The target is the large ribosomal subunit protein bL25 (an L25 domain-containing protein) from Actinomycetota.

Target sequence: MALFKLVAQERSEFGKGAARRARREGLVPAVVYGQGGVASHVAVDAHELQLALRDAKGIIEISVAGKTLSCAAKDVQRDYIRNSVKHVDLVVLTPAEVSARSAS

Starting binder sequence: SRERRLRAILREYITGSDAYERLAQGLTEDDAREVVELARREHGEPVARSFRRAAREVFEARRRQ

In silico complex, binder last:
Amino acid sequence: MALFKLVAQERSEFGKGAARRARREGLVPAVVYGQGGVASHVAVDAHELQLALRDAKGIIEISVAGKTLSCAAKDVQRDYIRNSVKHVDLVVLTPAEVSARSAS
Amino acid sequence: SRERRLRAILREYITGSDAYERLAQGLTEDDAREVVELARREHGEPVARSFRRAAREVFEARRRQ
Repeated sequence: MALFKLVAQERSEFGKGAARRARREGLVPAVVYGQGGVASHVAVDAHELQLALRDAKGIIEISVAGKTLSCAAKDVQRDYIRNSVKHVDLVVLTPAEVSARSAS
Repeated sequence: SRERRLRAILREYITGSDAYERLAQGLTEDDAREVVELARREHGEPVARSFRRAAREVFEARRRQ
């Protein structure tokens, strides 16, 4: 199991135009959920994300707004024309789930 | 179902999909209000506010045509 630390920025703009601008800047829009409450919306580095996605059991560590979350990738949406990731769900892992992935 | 359709519209808006514009073409003002509430509840006020603004622009464009 590998740990992938991703640079993340909070998203404040949404919709097709905002998402396209983020992708042009080398970022991928992502939704982070599973921590209770409302989902968080961030943009992560596209290159680092693609590396992380090569490991289905990898842990993706997101740091945003001074908080660090251990996540697993889910529901990866791809742009098959550009061969890139358009959007990803990042599901927050519990300590037990992190331990289980580390023991593998 | 109508609820499934409204959730799909919100999902496509959030992801920045080209499908959003097609799905939103038939969106009524009542439906848009429900999507705003869904967004506020599940994704927070910034997403809800963003969607409300986008929907308002669609409705205003329809009236100009």

All structures and binding outcomes here are computed predictions, not laboratory measurements.

## Mutant 1: Val47Ala

Compared with the starting design, Val47Ala is predicted to bind about equally well. Val47, in the binder's fourth helix, rests against the target's Phe14 and His41. The smaller alanine reaches only Phe14, but the binder's Ile14 now touches that ring too, which may offset the loss. The starting design remains the best so far.

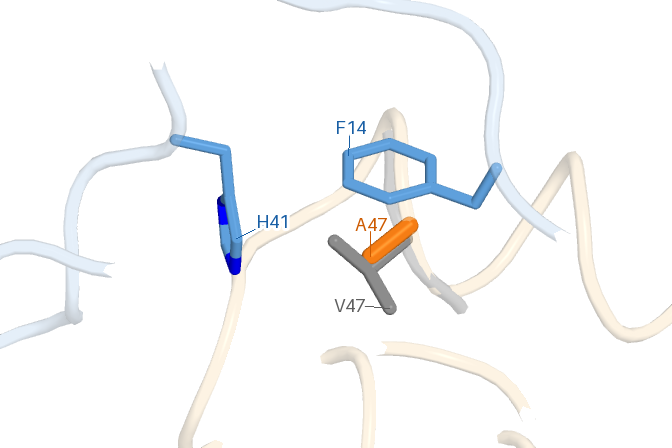
Val47Ala beside the target's Phe14 and His41, with the old side chain in gray, the new one in orange and target residues in blue. In every panel, a dashed line is a polar contact in that particular model; the text goes by what most predictions agree on, which may be fewer bonds.

## Mutant 2: His43Phe

If His43Phe is tested, it should come out behind the best design so far. His43, in the binder's third helix, both lies against the target's His41 and hydrogen-bonds to it. Phenylalanine offers a ring but no polar atoms for that bond, a plausible reason why the mutant has no reliably predicted binding mode. His43 stays.

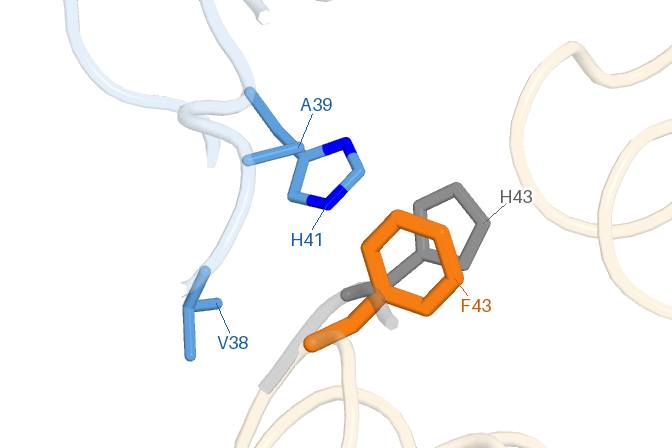
His43Phe near the target's Val38, Ala39 and His41.

## Mutant 3: His43Lys

Under His43Lys, the interface is expected to become weaker. Lysine can donate hydrogen bonds, but it is a flexible, charged chain with no flat face to lay against the target's His41. The binder's placement becomes uncertain, suggesting that polarity alone does not replace histidine, and the substitution is dropped.

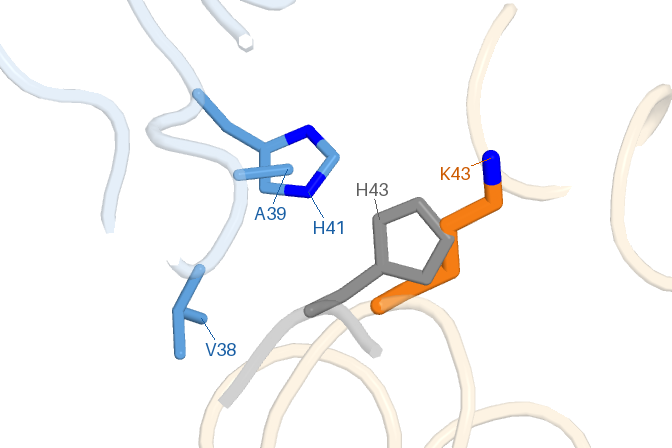
His43Lys with the target's Val38, Ala39 and His41.

## Mutant 4: Arg11His and Val47Ala

Together, Arg11His and Val47Ala weaken predicted binding. The binder's Arg11, in the first helix, forms salt bridges with the target's Asp75 and Asp89, while Val47 meets the target's Phe14 and His41. The new contacts cannot be read with confidence. Since Val47Ala alone makes little difference, suspicion falls on the lost arginine. Neither substitution is kept.

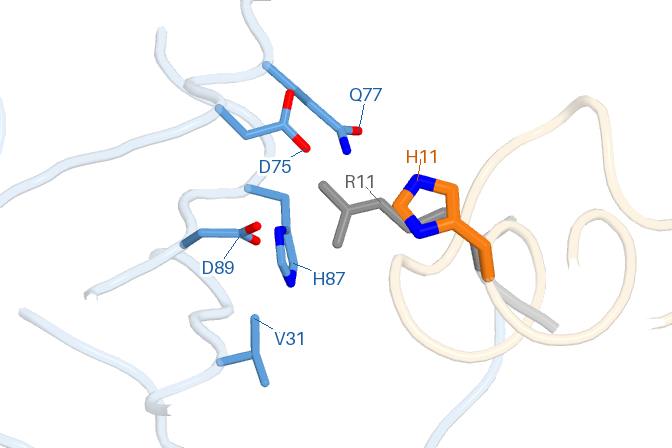
Arg11His facing the target's Asp75, Gln77 and Asp89.

## Mutant 5: Arg11His

Arg11His alone is predicted to do worse than the best design so far, so it can account for the previous result without Val47Ala. Histidine is shorter than arginine and mostly uncharged at neutral pH, making it a poor partner for the target's Asp75 and Asp89. No dependable complex emerges, and the binder keeps Arg11.

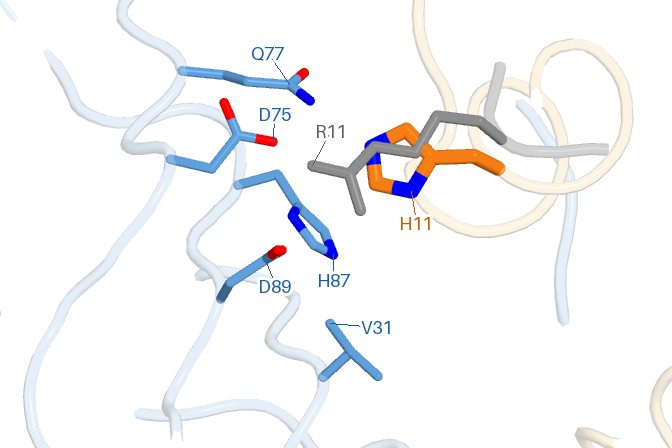
Arg11His among the target's Val31, Asp75, Gln77, His87 and Asp89.

## Mutant 6: His43Arg

With His43Arg, the binder should fall behind the best design so far. Arginine has a flat, hydrogen-bonding tip, but carries it on a long chain and adds a positive charge. The docking is again uncertain, and His43 stays. Taken with phenylalanine and lysine, this suggests that the target's His41 suits a compact ring that can also hydrogen-bond.

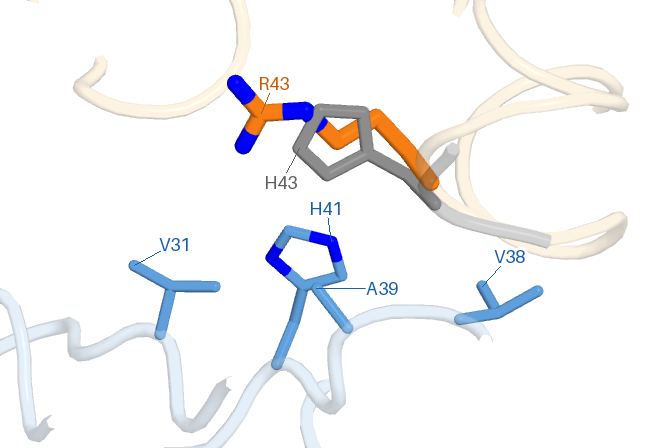
His43Arg near the target's Val31, Val38, Ala39 and His41.

## Mutant 7: Arg11Asp and Gly16Asn

Under Arg11Asp and Gly16Asn, the modelled interface becomes much weaker, with no clear binding arrangement. Aspartate puts a negative charge where the binder's arginine paired with the target's Asp75 and Asp89, so repulsion is likely. Asparagine adds a side chain in the loop after the first helix, where glycine only grazes the target's Gly15, Lys16, Ala19 and Arg23. Their effects cannot be separated, and both are discarded.

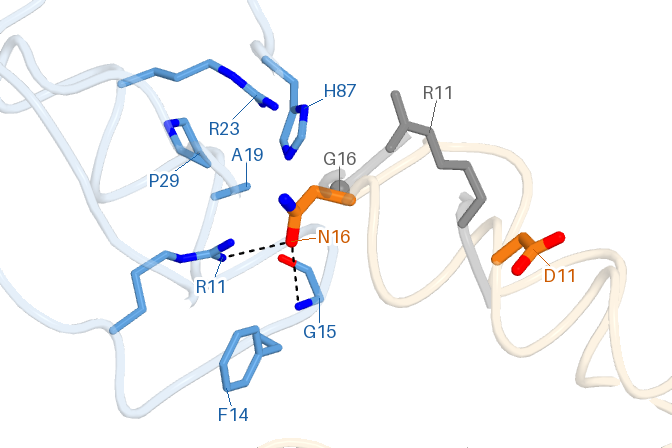
Gly16Asn and Arg11Asp, with target residues including Gly15, Ala19, Arg23 and His87.

## Mutant 8: Glu21Tyr and Glu42Arg

Glu21Tyr with Glu42Arg lowers predicted binding. Glu21, in the binder's second helix, forms a salt bridge with the target's Lys16 that neutral tyrosine cannot make. Glu42, in the third helix, bonds backbone to backbone with the target's Ala39, which arginine could in principle still do. The mutant cannot be placed reliably, and either substitution could be responsible. Both glutamates stay.

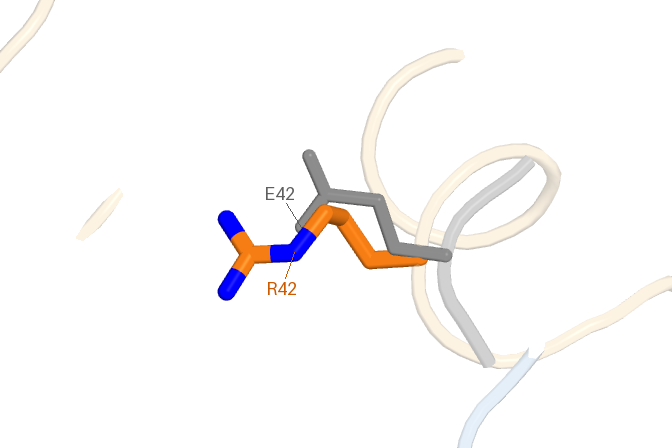
Glu42Arg, with no target residue close enough to be drawn.

## Mutant 9: Arg11Glu and Arg41Glu

Against the best design so far, Arg11Glu with Arg41Glu is predicted to be far worse, and its position on the target is unresolved. The binder's Arg41, in the third helix, only brushes the target's Val38, whereas Arg11 pairs with the target's Asp75 and Asp89. An acid facing those acids is the likelier problem, though neither substitution is tested alone. The pair is dropped.

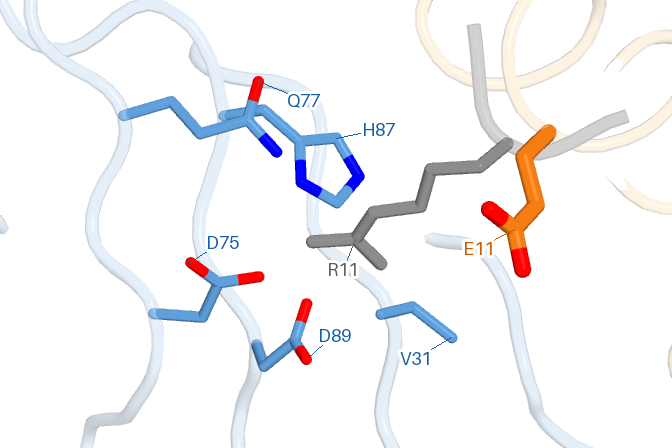
Arg11Glu opposite the target's Asp75, Gln77 and Asp89.

## Mutant 10: Ile14Ser

If Ile14Ser is tested, it should come out ahead of the best design so far. Ile14, in the binder's first helix, hydrogen-bonds through its backbone to the target's Arg11 and leans its side chain on the target's His41. The small, polar serine keeps the backbone bond and gives up the His41 contact, so the contacts do not explain the gain. This mutant becomes the best design so far.

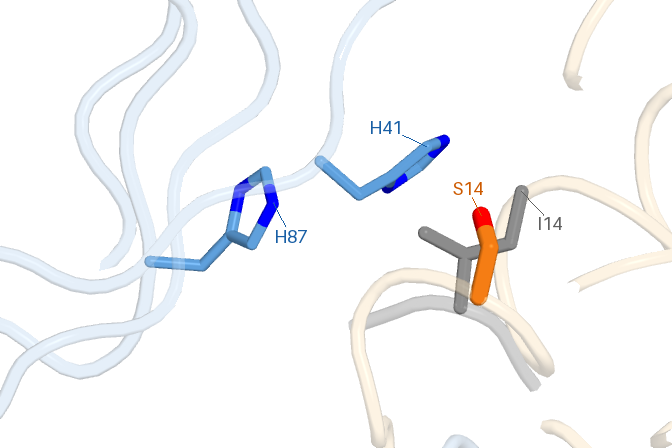
Ile14Ser near the target's His41 and His87.

## Mutant 11: Tyr13Glu and Pro46Val

Under Tyr13Glu and Pro46Val, the interface is expected to weaken sharply. Tyr13, in the binder's first helix, lies over the target's Phe14 and Gly15, hydrogen-bonds to the Phe14 backbone, and shares a backbone bond with Gly15. Pro46, in the fourth helix, has only a glancing contact with the target's Phe14. Losing the tyrosine ring looks the more costly change, but with no trustworthy model of the complex that is an inference. Neither is adopted.

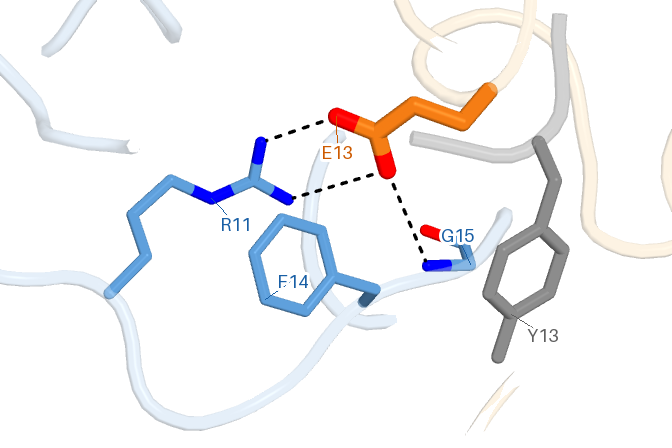
Tyr13Glu beside the target's Arg11, Phe14 and Gly15.

## Mutant 12: Gly16Tyr and His43Phe

Gly16Tyr with His43Phe greatly weakens predicted binding and leaves the binder's orientation in doubt. Phenylalanine cannot make the binder's His43 hydrogen bond to the target's His41, and it was already unfavorable in the starting design. Tyrosine may add to the cost by putting a large ring where glycine skims the target's Gly15, Lys16, Ala19 and Arg23. The Ile14Ser design remains the best so far.

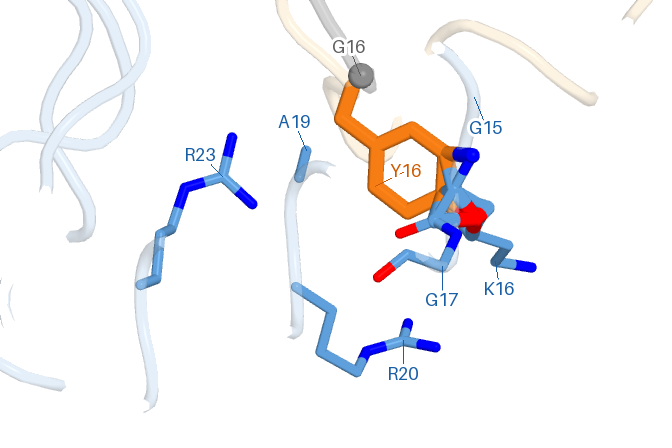
Gly16Tyr near target residues including Gly15, Lys16, Ala19 and Arg23.

## Mutant 13: Ser14Tyr and Ser50Asn

Relative to the best design so far, Ser14Tyr with Ser50Asn is predicted to be far better. The binder's Tyr14 keeps the backbone bond to the target's Arg11, and its ring reaches the target's Val31 and His41, which serine did not. In the fourth helix, Asn50 retains serine's contact with the target's Phe14 and adds hydrogen bonds to the backbone of the target's Ser12 and Phe14, a task well suited to an amide.

The binder's Tyr13 loses its backbone bond with the target's Gly15, but the new contacts appear to outweigh this. Neither substitution is tested alone, so the credit belongs to the pair, and both are carried forward.

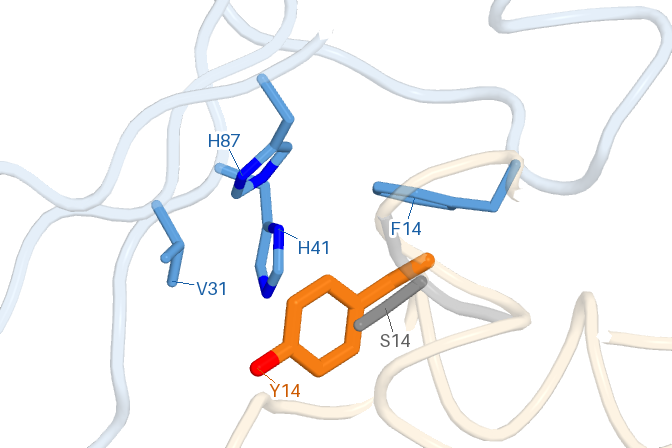
Ser14Tyr among the target's Phe14, Val31, His41 and His87.

## Mutant 14: Gly16Gln

With Gly16Gln, the binder should land far behind the best design so far. Where glycine made only light contact, glutamine presses against the target's Arg11, Ala18, Ala19 and Pro29 and hydrogen-bonds to the Ala19 backbone. However, the binder's Tyr13 and Asn50 both lose their hydrogen bonds to the backbone of the target's Phe14. The added side chain seems to make its own contacts by unseating more valuable ones, and Gly16 stays.

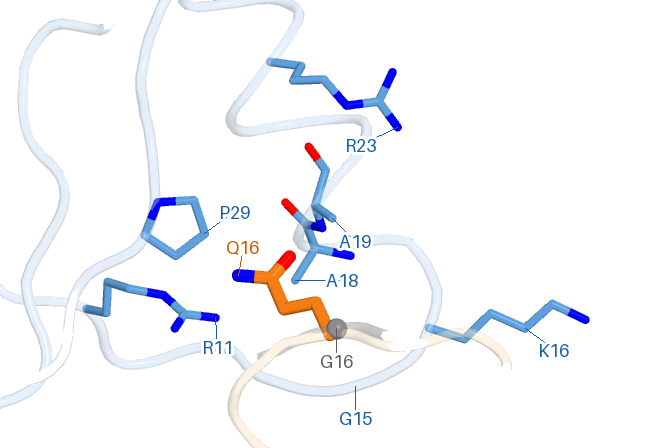
Gly16Gln surrounded by target residues including Arg11, Ala18, Ala19 and Pro29.

## Mutant 15: Tyr13Glu

Under Tyr13Glu alone, the predicted interface becomes much weaker, and no convincing complex is found. The binder's tyrosine covers the target's Phe14 and Gly15 and hydrogen-bonds to the Phe14 backbone. Glutamate has no ring and cannot donate a hydrogen bond when charged, so it probably fills neither role. The penalty appears even with Pro46 unchanged, and Tyr13 is retained.

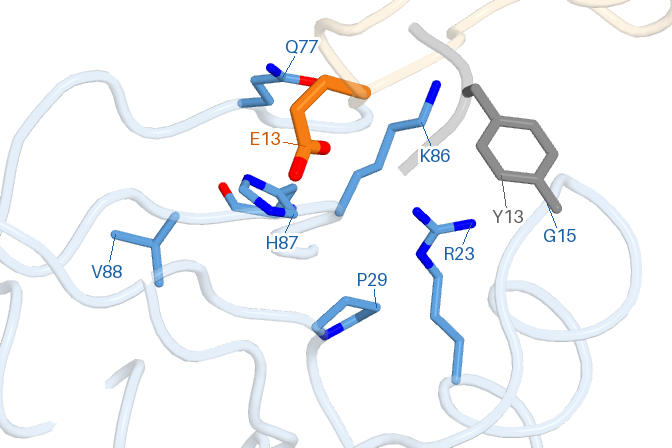
Tyr13Glu, with the mutant laid onto the earlier design's pose, near target residues including Gly15, Arg23 and His87.

## Mutant 16: Arg11Lys

Arg11Lys weakens predicted binding, although the binder's lysine still forms salt bridges with the target's Asp75 and Asp89. The list of contacts therefore does not explain the decline. Arginine's broad guanidinium group may span neighboring carboxylates better than lysine's single amino group can. Arg11 stays.

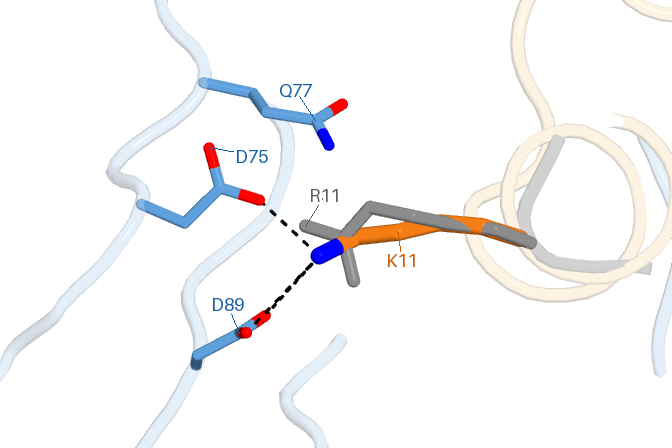
Arg11Lys with the target's Asp75, Gln77 and Asp89.

## Mutant 17: Arg11Lys and Tyr13Glu

Combined, Arg11Lys and Tyr13Glu are predicted to be far worse than the best design so far. Lysine alone preserves the salt bridges to the target's Asp75 and Asp89, but here the whole binding mode becomes uncertain. This resembles Tyr13Glu alone, so losing the ring over the target's Phe14 and Gly15 is probably the main cause. Both are discarded.

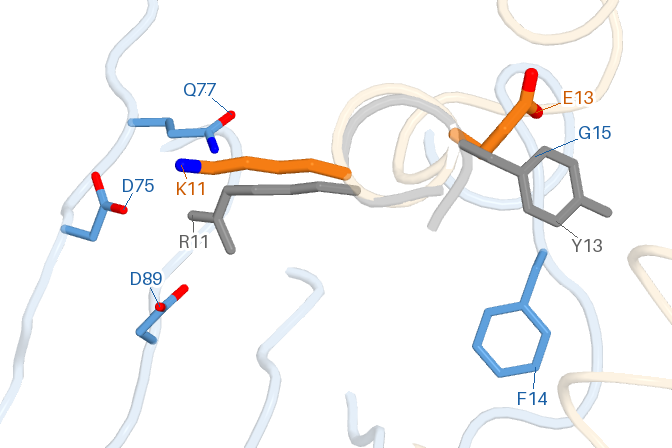
Tyr13Glu and Arg11Lys, with the mutant laid onto the earlier design's pose, near the target's Phe14, Gly15, Asp75 and Asp89.

## Mutant 18: Arg11Lys and Asp31Glu

If Arg11Lys and Asp31Glu are tested together, they should trail the best design so far. Lysine again pairs with the target's Asp75 and Asp89. Position 31, in the binder's third helix, makes no consistent contact with the target as either aspartate or glutamate. The result resembles Arg11Lys alone, with no sign that the longer acid compensates, and neither is kept.

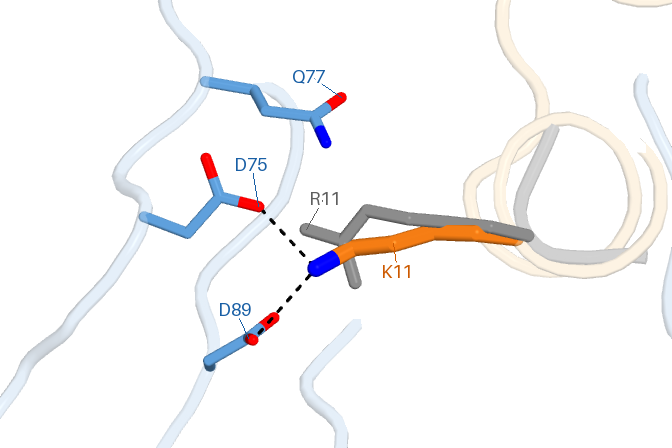
Arg11Lys facing the target's Asp75, Gln77 and Asp89.

## Mutant 19: Gly16Tyr

Under Gly16Tyr, the interface is expected to become far weaker. The tyrosine makes only faint contact with the target's Arg23 and Lys86. Meanwhile, the binder's His43 and Val47 no longer nestle against the target's His41, and Asn50 loses its bond to the backbone of the target's Phe14. As with glutamine, a side chain in this loop appears to disturb contacts well beyond its own position. Gly16 stays.

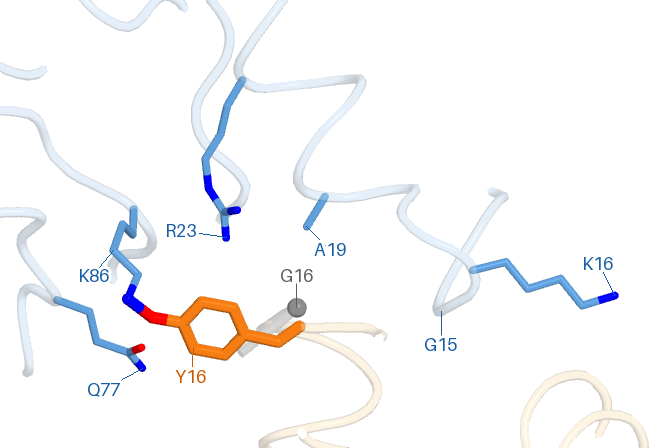
Gly16Tyr near target residues including Ala19, Arg23 and Lys86.

## The final design

The best design overall is mutant 13, which differs from the start by Ile14Tyr (reached by way of serine) and Ser50Asn. It is predicted to bind far better than the starting design, and its interface is modelled with confidence.

Final binder sequence: SRERRLRAILREYYTGSDAYERLAQGLTEDDAREVVELARREHGEPVARNFRRAAREVFEARRRQ

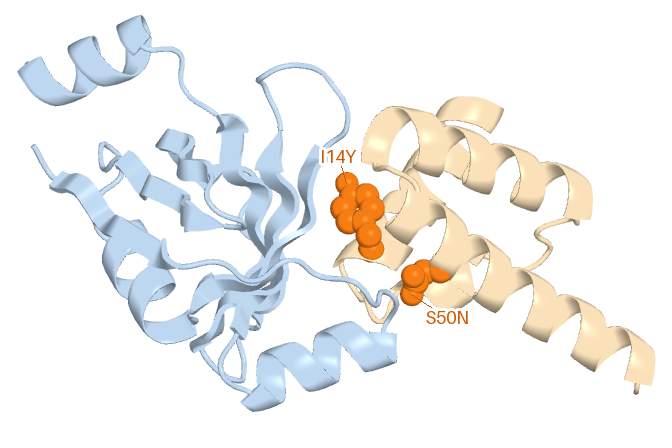
The whole final complex, with the target in pale blue, the binder in pale orange and the side chains that differ from the start as orange spheres.

## What this target wants from a binder

The predictions favor arginine at binder position 11, facing the target's Asp75 and Asp89. Lysine and histidine both fall short, and the mutants that put an acid there, each alongside another substitution, fare much worse.

Around the target's Phe14, they favor Tyr13, which combines ring contact with a hydrogen bond to the target's backbone. Glutamate there is strongly disfavored. Tyr14 and Asn50 are favored as a pair, the ring covering the target's Val31 and His41 and the amide bonding to the backbone of the target's Ser12 and Phe14. Position 14 follows no simple size rule, since serine also outperforms isoleucine.

Opposite the target's His41, the predictions prefer histidine at binder position 43 to phenylalanine, lysine or arginine. Position 47 tolerates valine or alanine, at least in the starting design. The final interface also includes the binder's Thr15 with the target's Arg23 and His87, its Asp18 with the target's Arg20, and its Glu42 backbone with the target's Ala39, though no mutant isolates their contributions.

Finally, the predictions favor leaving glycine at binder position 16. Its light contact with the target looks like room to fill, yet both glutamine and tyrosine there cost interactions elsewhere and sharply reduce predicted binding.